Designing a minibinder against a Hyphomicrobiales NUDIX hydrolase

The site on this NUDIX hydrolase posed a problem of mixed chemistry. Its strands presented tryptophan and phenylalanine rings beside positively charged arginines, with largely polar loops nearby. A binder had to cover greasy surface without stranding charges or hydrogen-bonding groups away from water.

Target sequence: MVKEKRIVRVAKKGKPIRQVAAVPFRLDGHGNVEVMLITSNTTNRFIVPKGWPMKGMSGRKAAVTEAWEEAGVVGEALKEPLGVYTYWKRLSGHFVRVTVKVYLLSVVDVQPDWNERSQRQRAWLSPADAAALIDEPQLASLVRSMTQARVL

Starting binder, 65 residues: DSEDEAMARNFEVSPDGKTVSFVINGKSYSIAAPPGETPLDAWRSVRHSFSREEIREAIEEVRRR

Co-folded model of the target and the binder:
Amino acid sequence: MVKEKRIVRVAKKGKPIRQVAAVPFRLDGHGNVEVMLITSNTTNRFIVPKGWPMKGMSGRKAAVTEAWEEAGVVGEALKEPLGVYTYWKRLSGHFVRVTVKVYLLSVVDVQPDWNERSQRQRAWLSPADAAALIDEPQLASLVRSMTQARVL
Amino acid sequence: DSEDEAMARNFEVSPDGKTVSFVINGKSYSIAAPPGETPLDAWRSVRHSFSREEIREAIEEVRRR
């Protein structure tokens, strides 16, 4: 409620609404990329970890924090973002346009117990399979582009 | 027609082409539309914010009309 009113106030001032996201990935024993998706708490759709920028923290570091909290993954975000996408975020009485900067997260550990374990499921998928489950077309396109060459 | 085409029937582009209005499950919404955006484009831009259950209910309502 309070957070929603702040988002609306920022949008009314004409300022961009920004989020950051992490796409957790790993390489299998053959060098193929695997991507982790999680389920959304509100719509039960497959998504990537994402959240609001954190004051005093780089967007890259914030994305790592969101992945740890939401997906229980530990790793290093690559310096270069994978890309940017926009979406309409549904609030209680309207939509706001949000721009999301997406970082690749090279996973070194997957924790069996994490903050949102009771609320979310996790799945490792090929980039193509992950892209097919993602509803936002720009995000799906970014994820589908995750070849070995792109992530190394 | 496809589910996306059925849902698009709930969407109406304003005469000036700058906004799209729609009603889903009894709630009214209005969003900005880029030039040339069709009702189908607009639905695709927001459909991810609705659960599959909400979409199923909305499609049942649209197809009853």

All structures and effects described here came from computation, and none was measured experimentally. Each trial made one or two substitutions in the template, meaning the best binder so far, and was compared with it.

Trial 1. Tyr29 to Asn, with Ile55 to Trp, caused a large predicted loss, and the variant could not be placed reliably on the target. Tyr29, in the binder's second strand, had lain against target Arg90 and Phe95, while Ile55 in its third helix only grazed target Arg45. Losing the ring or adding bulk could each have been responsible.

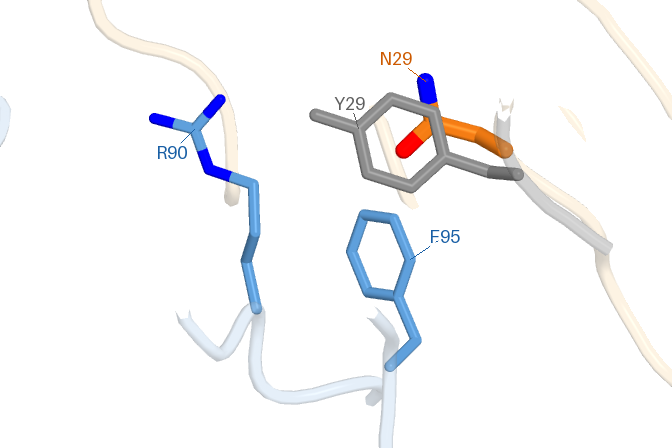
Tyr29 to Asn, laid onto the template's pose near target Arg90 and Phe95, with the old side chain gray, the new one orange and target residues blue. Only one of the repeated predictions is pictured each time, with dashes for its possible hydrogen bonds; a bond that most other predictions lack is treated as absent in the text.

Trial 2. Arg52 to Met lowered predicted affinity and left the binding mode uncertain. Arg52, in the third helix, had packed against target Arg45 despite their like charges. Removing that repulsion might have been expected to help, so charge alone did not explain the result.

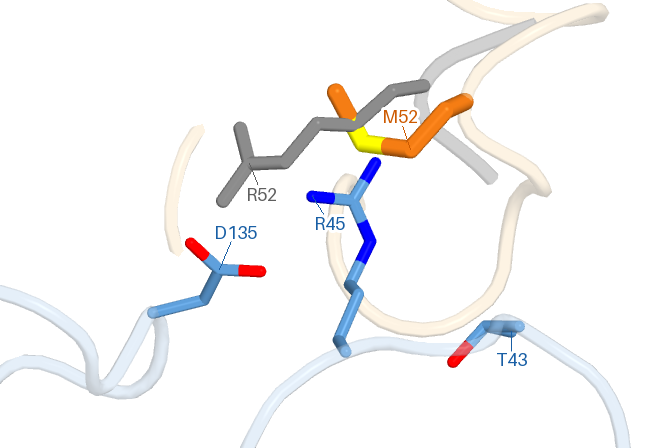
Arg52 to Met, with target Thr43, Arg45 and Asp135.

Trial 3. With Phe50 changed to Asn, predicted affinity fell steeply and no dependable complex emerged. This loop residue had rested on target Arg90 and Phe95 while its backbone hydrogen-bonded to target Arg45. A small polar amide probably could not replace the ring's broad surface.

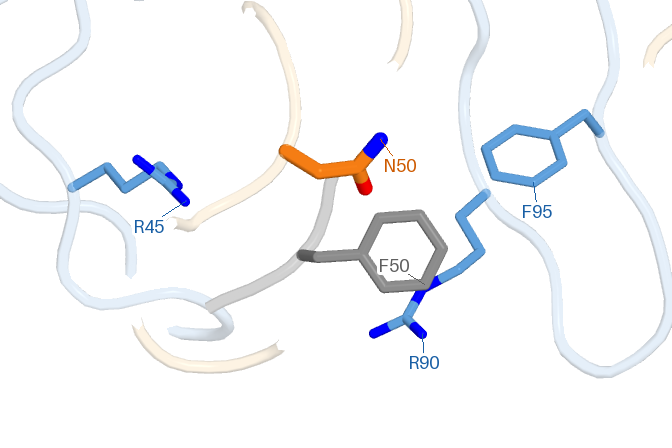
Phe50 to Asn, laid onto the template's pose beside target Arg45, Arg90 and Phe95.

Trial 4. Ile31 to Phe gave a predicted loss, with no trustworthy pose. From the second strand, isoleucine had packed against target Trp88 and Phe95. Phenylalanine was also hydrophobic, but its rigid ring may have fitted poorly against theirs.

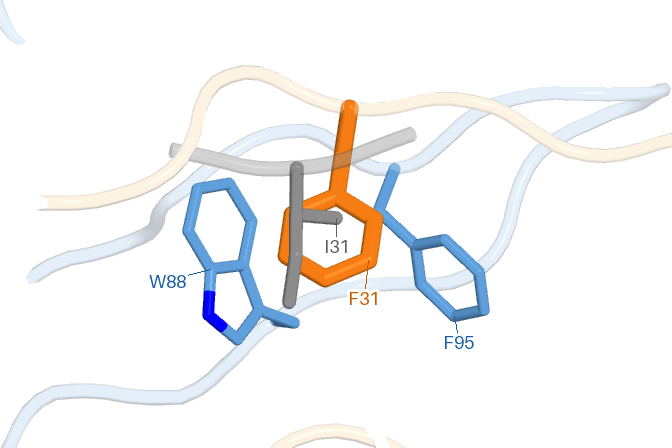
Ile31 to Phe, with target Trp88 and Phe95.

Trial 5. Arg47 to Lys and Ser51 to Tyr together brought a large predicted loss and an unresolved binding mode. Arg47, in the second helix, had only brushed target Arg45 and Asp135, while Ser51 in the following loop sat against target Thr43. Tyrosine may have crowded that spot, though the substitutions were not tested separately.

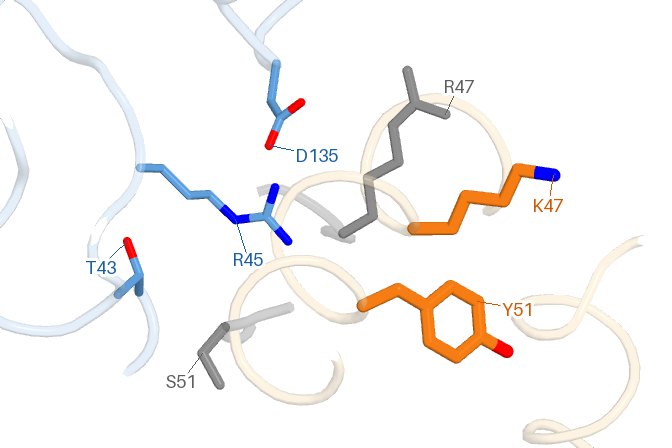
Arg47 to Lys and Ser51 to Tyr, laid onto the template's pose near target Thr43, Arg45 and Asp135.

Trial 6. Ser49 to Ala left predicted affinity essentially unchanged, and the starting design remained the template. This second-helix position lost its hydrogen bond to the backbone of target Trp88 and its packing on target Phe95, but kept its own backbone bond to target Arg90. The hydroxyl seemed dispensable, perhaps because its bond only repaid the cost of leaving water.

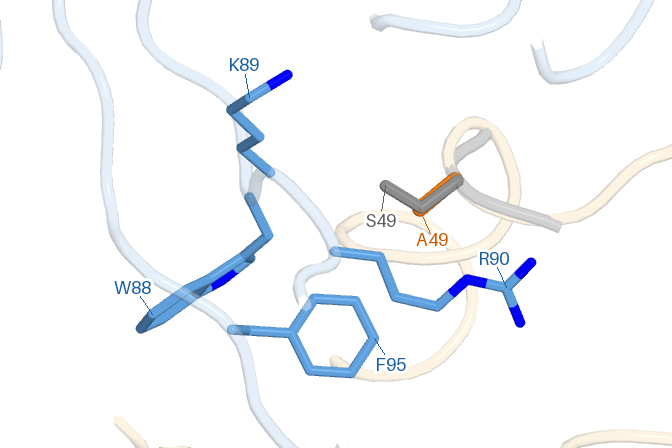
Ser49 to Ala, with target Trp88, Lys89, Arg90 and Phe95.

Trial 7. Phe50 to Tyr raised predicted affinity and entered the template. Tyrosine preserved both the packing on target Arg90 and Phe95 and the backbone bond to target Arg45. Nearby, binder Tyr29 traded target Arg90 for His94, and binder Ser49 lost its packing on target Phe95. The added hydroxyl had no identified partner, so the contacts did not explain the gain.

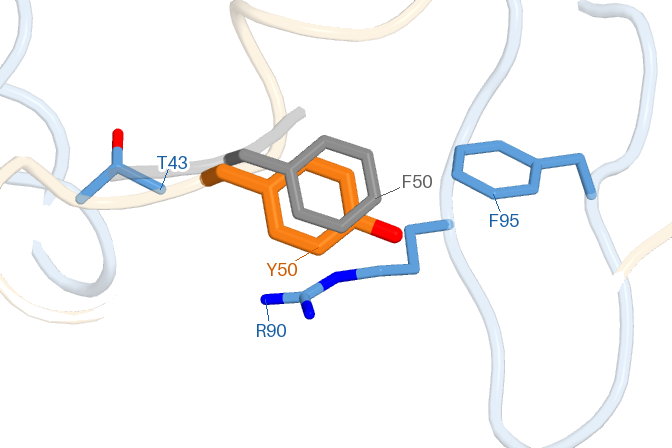
Phe50 to Tyr, with target Thr43, Arg90 and Phe95.

Trial 8. Tyr29 to Ser, combined with Tyr50 to Glu, sent predicted affinity sharply down and left no credible pose. Tyr29 had covered target Gly93, His94 and Phe95, and Tyr50 had covered target Arg90 and Phe95. Any attraction between glutamate and the target's arginines apparently could not offset losing both rings.

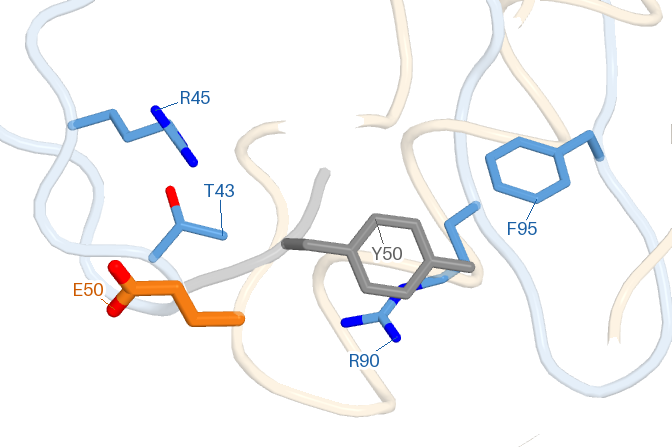
Tyr50 to Glu, laid onto the template's pose beside target Thr43, Arg45, Arg90 and Phe95.

Trial 9. Leu40 to Lys produced a large predicted loss, and the complex became uncertain. Leu40, in the second helix, had made no persistent contact with the target, so the interface offered no explanation. A charge there may have disturbed the binder's own fold.

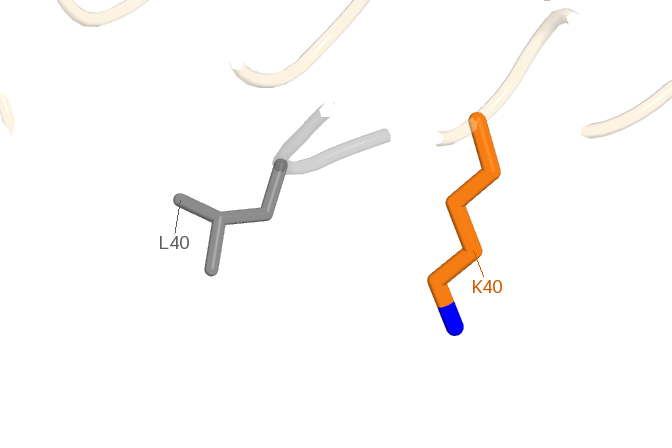
Leu40 to Lys, laid onto the template's pose, with no target residue close enough to draw.

Trial 10. Ile31 to Met gave a predicted gain and was carried forward. Methionine packed on target Trp88 and Phe95, as isoleucine had, and binder Ser30 gained backbone-to-backbone hydrogen bonds with target Gly93 and Phe95. Binder Tyr29 returned from target His94 to Arg90, while binder Ala32 lost contact with target Trp88 and binder Arg47 lost a salt bridge to target Asp135. A flexible, unbranched side chain may have let the backbones pair in a way that isoleucine and phenylalanine did not.

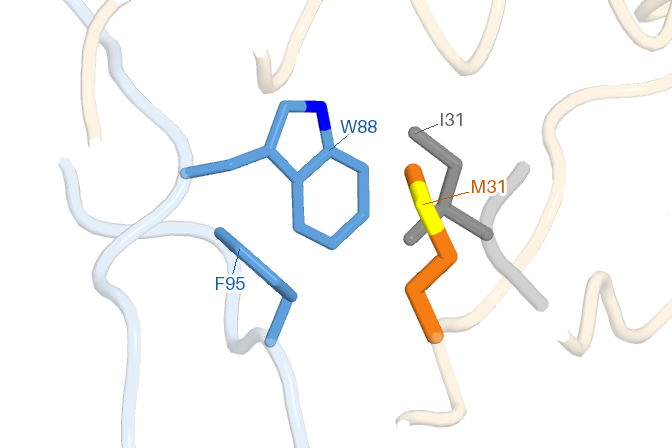
Ile31 to Met, with target Trp88 and Phe95.

Trial 11. After Phe22 was changed to Tyr, predicted affinity dropped greatly and the binder had no reliable placement. Phe22, in the first strand, had packed on target Phe95. The hydroxyl tolerated at position 50 may here have been buried without a partner.

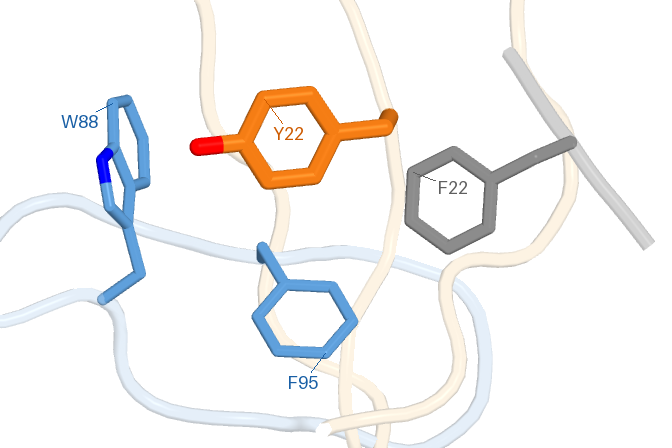
Phe22 to Tyr, laid onto the template's pose near target Trp88 and Phe95.

Trial 12. Arg47 to Lys with Ser49 to Ala increased predicted affinity, and both joined the template. Lysine, like arginine, only skimmed target Arg45. Ala49 gave up serine's bond to the backbone of target Trp88 and kept the packing on target Phe95, adding packing and a backbone hydrogen bond with target Arg90. Alanine alone had been neutral in an earlier template, so neither substitution could take sole credit. The tolerance of lysine did suggest that Tyr51 had been the difficulty in trial 5.

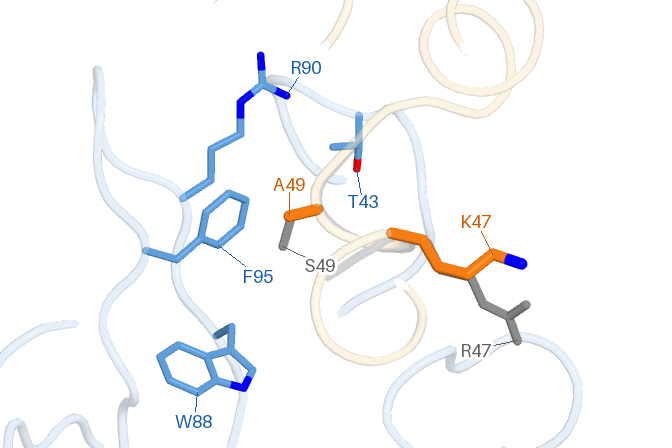
Ser49 to Ala and Arg47 to Lys, with target Thr43, Trp88, Arg90 and Phe95.

Trial 13. Lys27 to Thr and Glu54 to Gln together reduced predicted affinity. Lys27, in the second strand, had packed on target Ser92 and hydrogen-bonded to its backbone, and Glu54, in the third helix, had formed a salt bridge with target Arg90. The shorter threonine and uncharged glutamine hardly engaged those partners, and binder Ser45 lost its hydrogen bond to target Trp88. Any of these losses could have contributed.

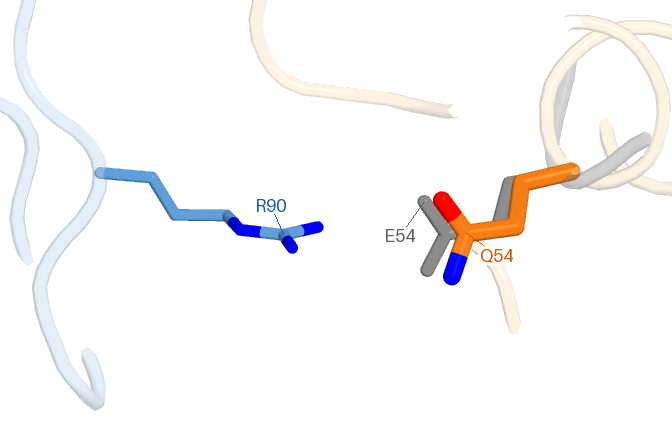
Glu54 to Gln, with target Arg90.

Trial 14. Ser45 to Arg led to a large predicted loss, without a convincing pose. The small serine in the second helix had hydrogen-bonded to target Trp88. A long, positive side chain probably lacked room there and may have been repelled by nearby target Arg97.

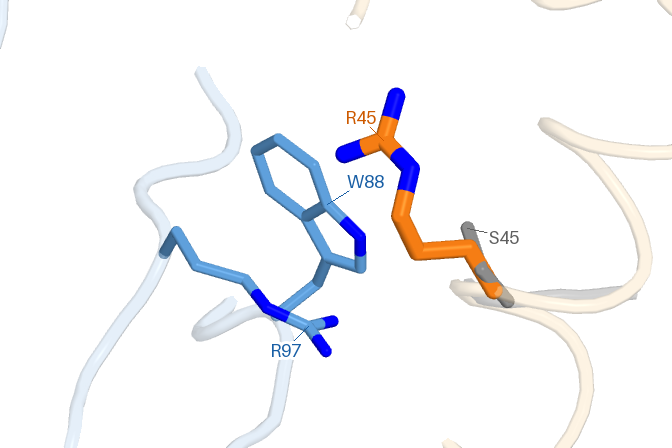
Ser45 to Arg, laid onto the template's pose beside target Trp88 and Arg97.

Trial 15. Val46 to Ala cut predicted affinity severely. From the second helix, valine had touched both target Trp88 and Phe95, whereas alanine reached only Phe95. Binder Met31 gained packing on target Phe95, and binder His48 lost its packing on target Arg45. The missing methyl groups probably left a gap against the tryptophan.

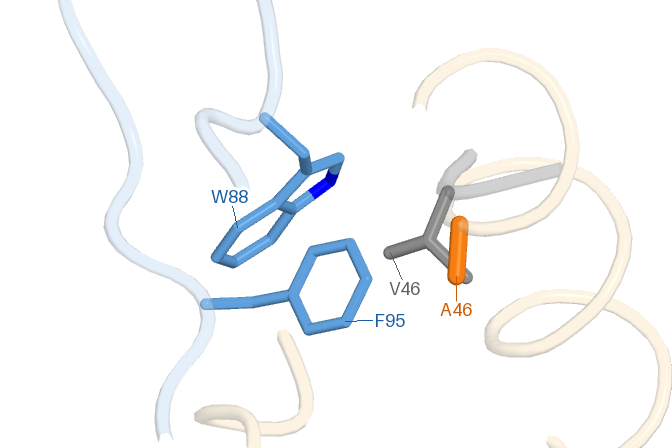
Val46 to Ala, with target Trp88 and Phe95.

Trial 16. Lys47 to Glu resulted in a large predicted loss and an ill-defined complex. Lysine's marginal contact with target Arg45 did not account for this. Since arginine here had once paired with target Asp135, a negative charge may have been repelled by that aspartate.

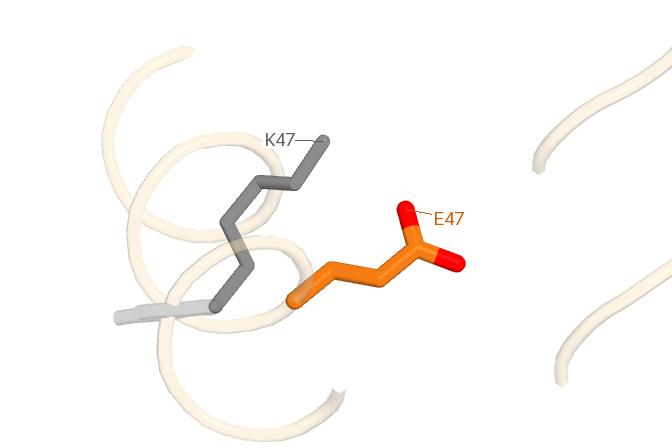
Lys47 to Glu, laid onto the template's pose, with no target residue close enough to draw.

Trial 17. When Tyr29 became Arg and Ala49 became Leu, predicted affinity fell a long way and no pose could be trusted. Tyr29 had hydrogen-bonded to target Arg90 and packed on it, Gly93 and Phe95, while Ala49 nestled against target Arg90 and Phe95. Charge repulsion from arginine, crowding by leucine, or both could have been the cause.

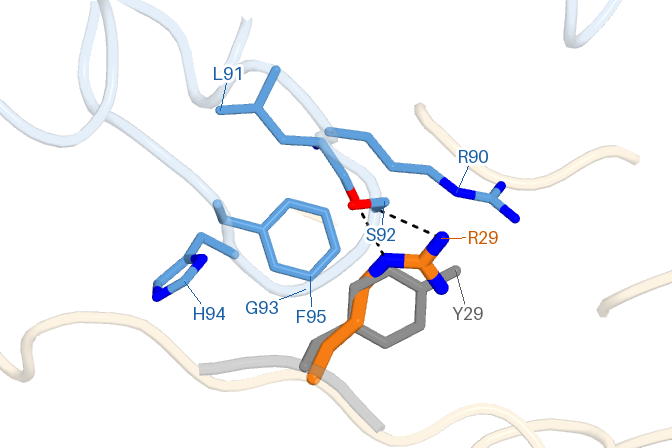
Tyr29 to Arg, with target Arg90, Leu91, Ser92, Gly93, His94 and Phe95.

The best design was the template from trial 12, carrying Ile31 to Met, Arg47 to Lys, Ser49 to Ala and Phe50 to Tyr. Its interface was modelled with confidence, and its predicted affinity was far above that of the start.

Final binder: DSEDEAMARNFEVSPDGKTVSFVINGKSYSMAAPPGETPLDAWRSVKHAYSREEIREAIEEVRRR

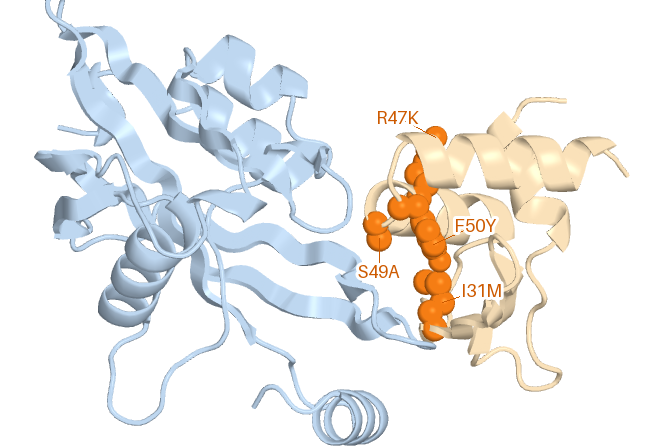
The whole final complex, with the target pale blue, the binder pale orange and side chains that differ from the start as orange spheres.

The predictions favored close hydrophobic cover of target Trp88 and Phe95, supplied by binder Phe22, a flexible Met31 and Val46, with backbone pairing from binder Ser30 alongside. Over target Arg90 and Phe95, they favored tyrosines at binder positions 29 and 50 and a small residue at 49, although position 29 was only ever changed in pairs. Around the rim, the preferred binder kept Lys27 at target Ser92, Glu54 at target Arg90, small serines at 45 and 51, and positive residues at 47 and 52.

In the binder, the predictions argued against replacing the rings with small polar groups, shrinking Val46, adding a hydroxyl at 22, or placing a ring at 31 or an arginine at 45. They also disfavored glutamate at 47 and lysine at 40, even though those positions made little or no contact with the target.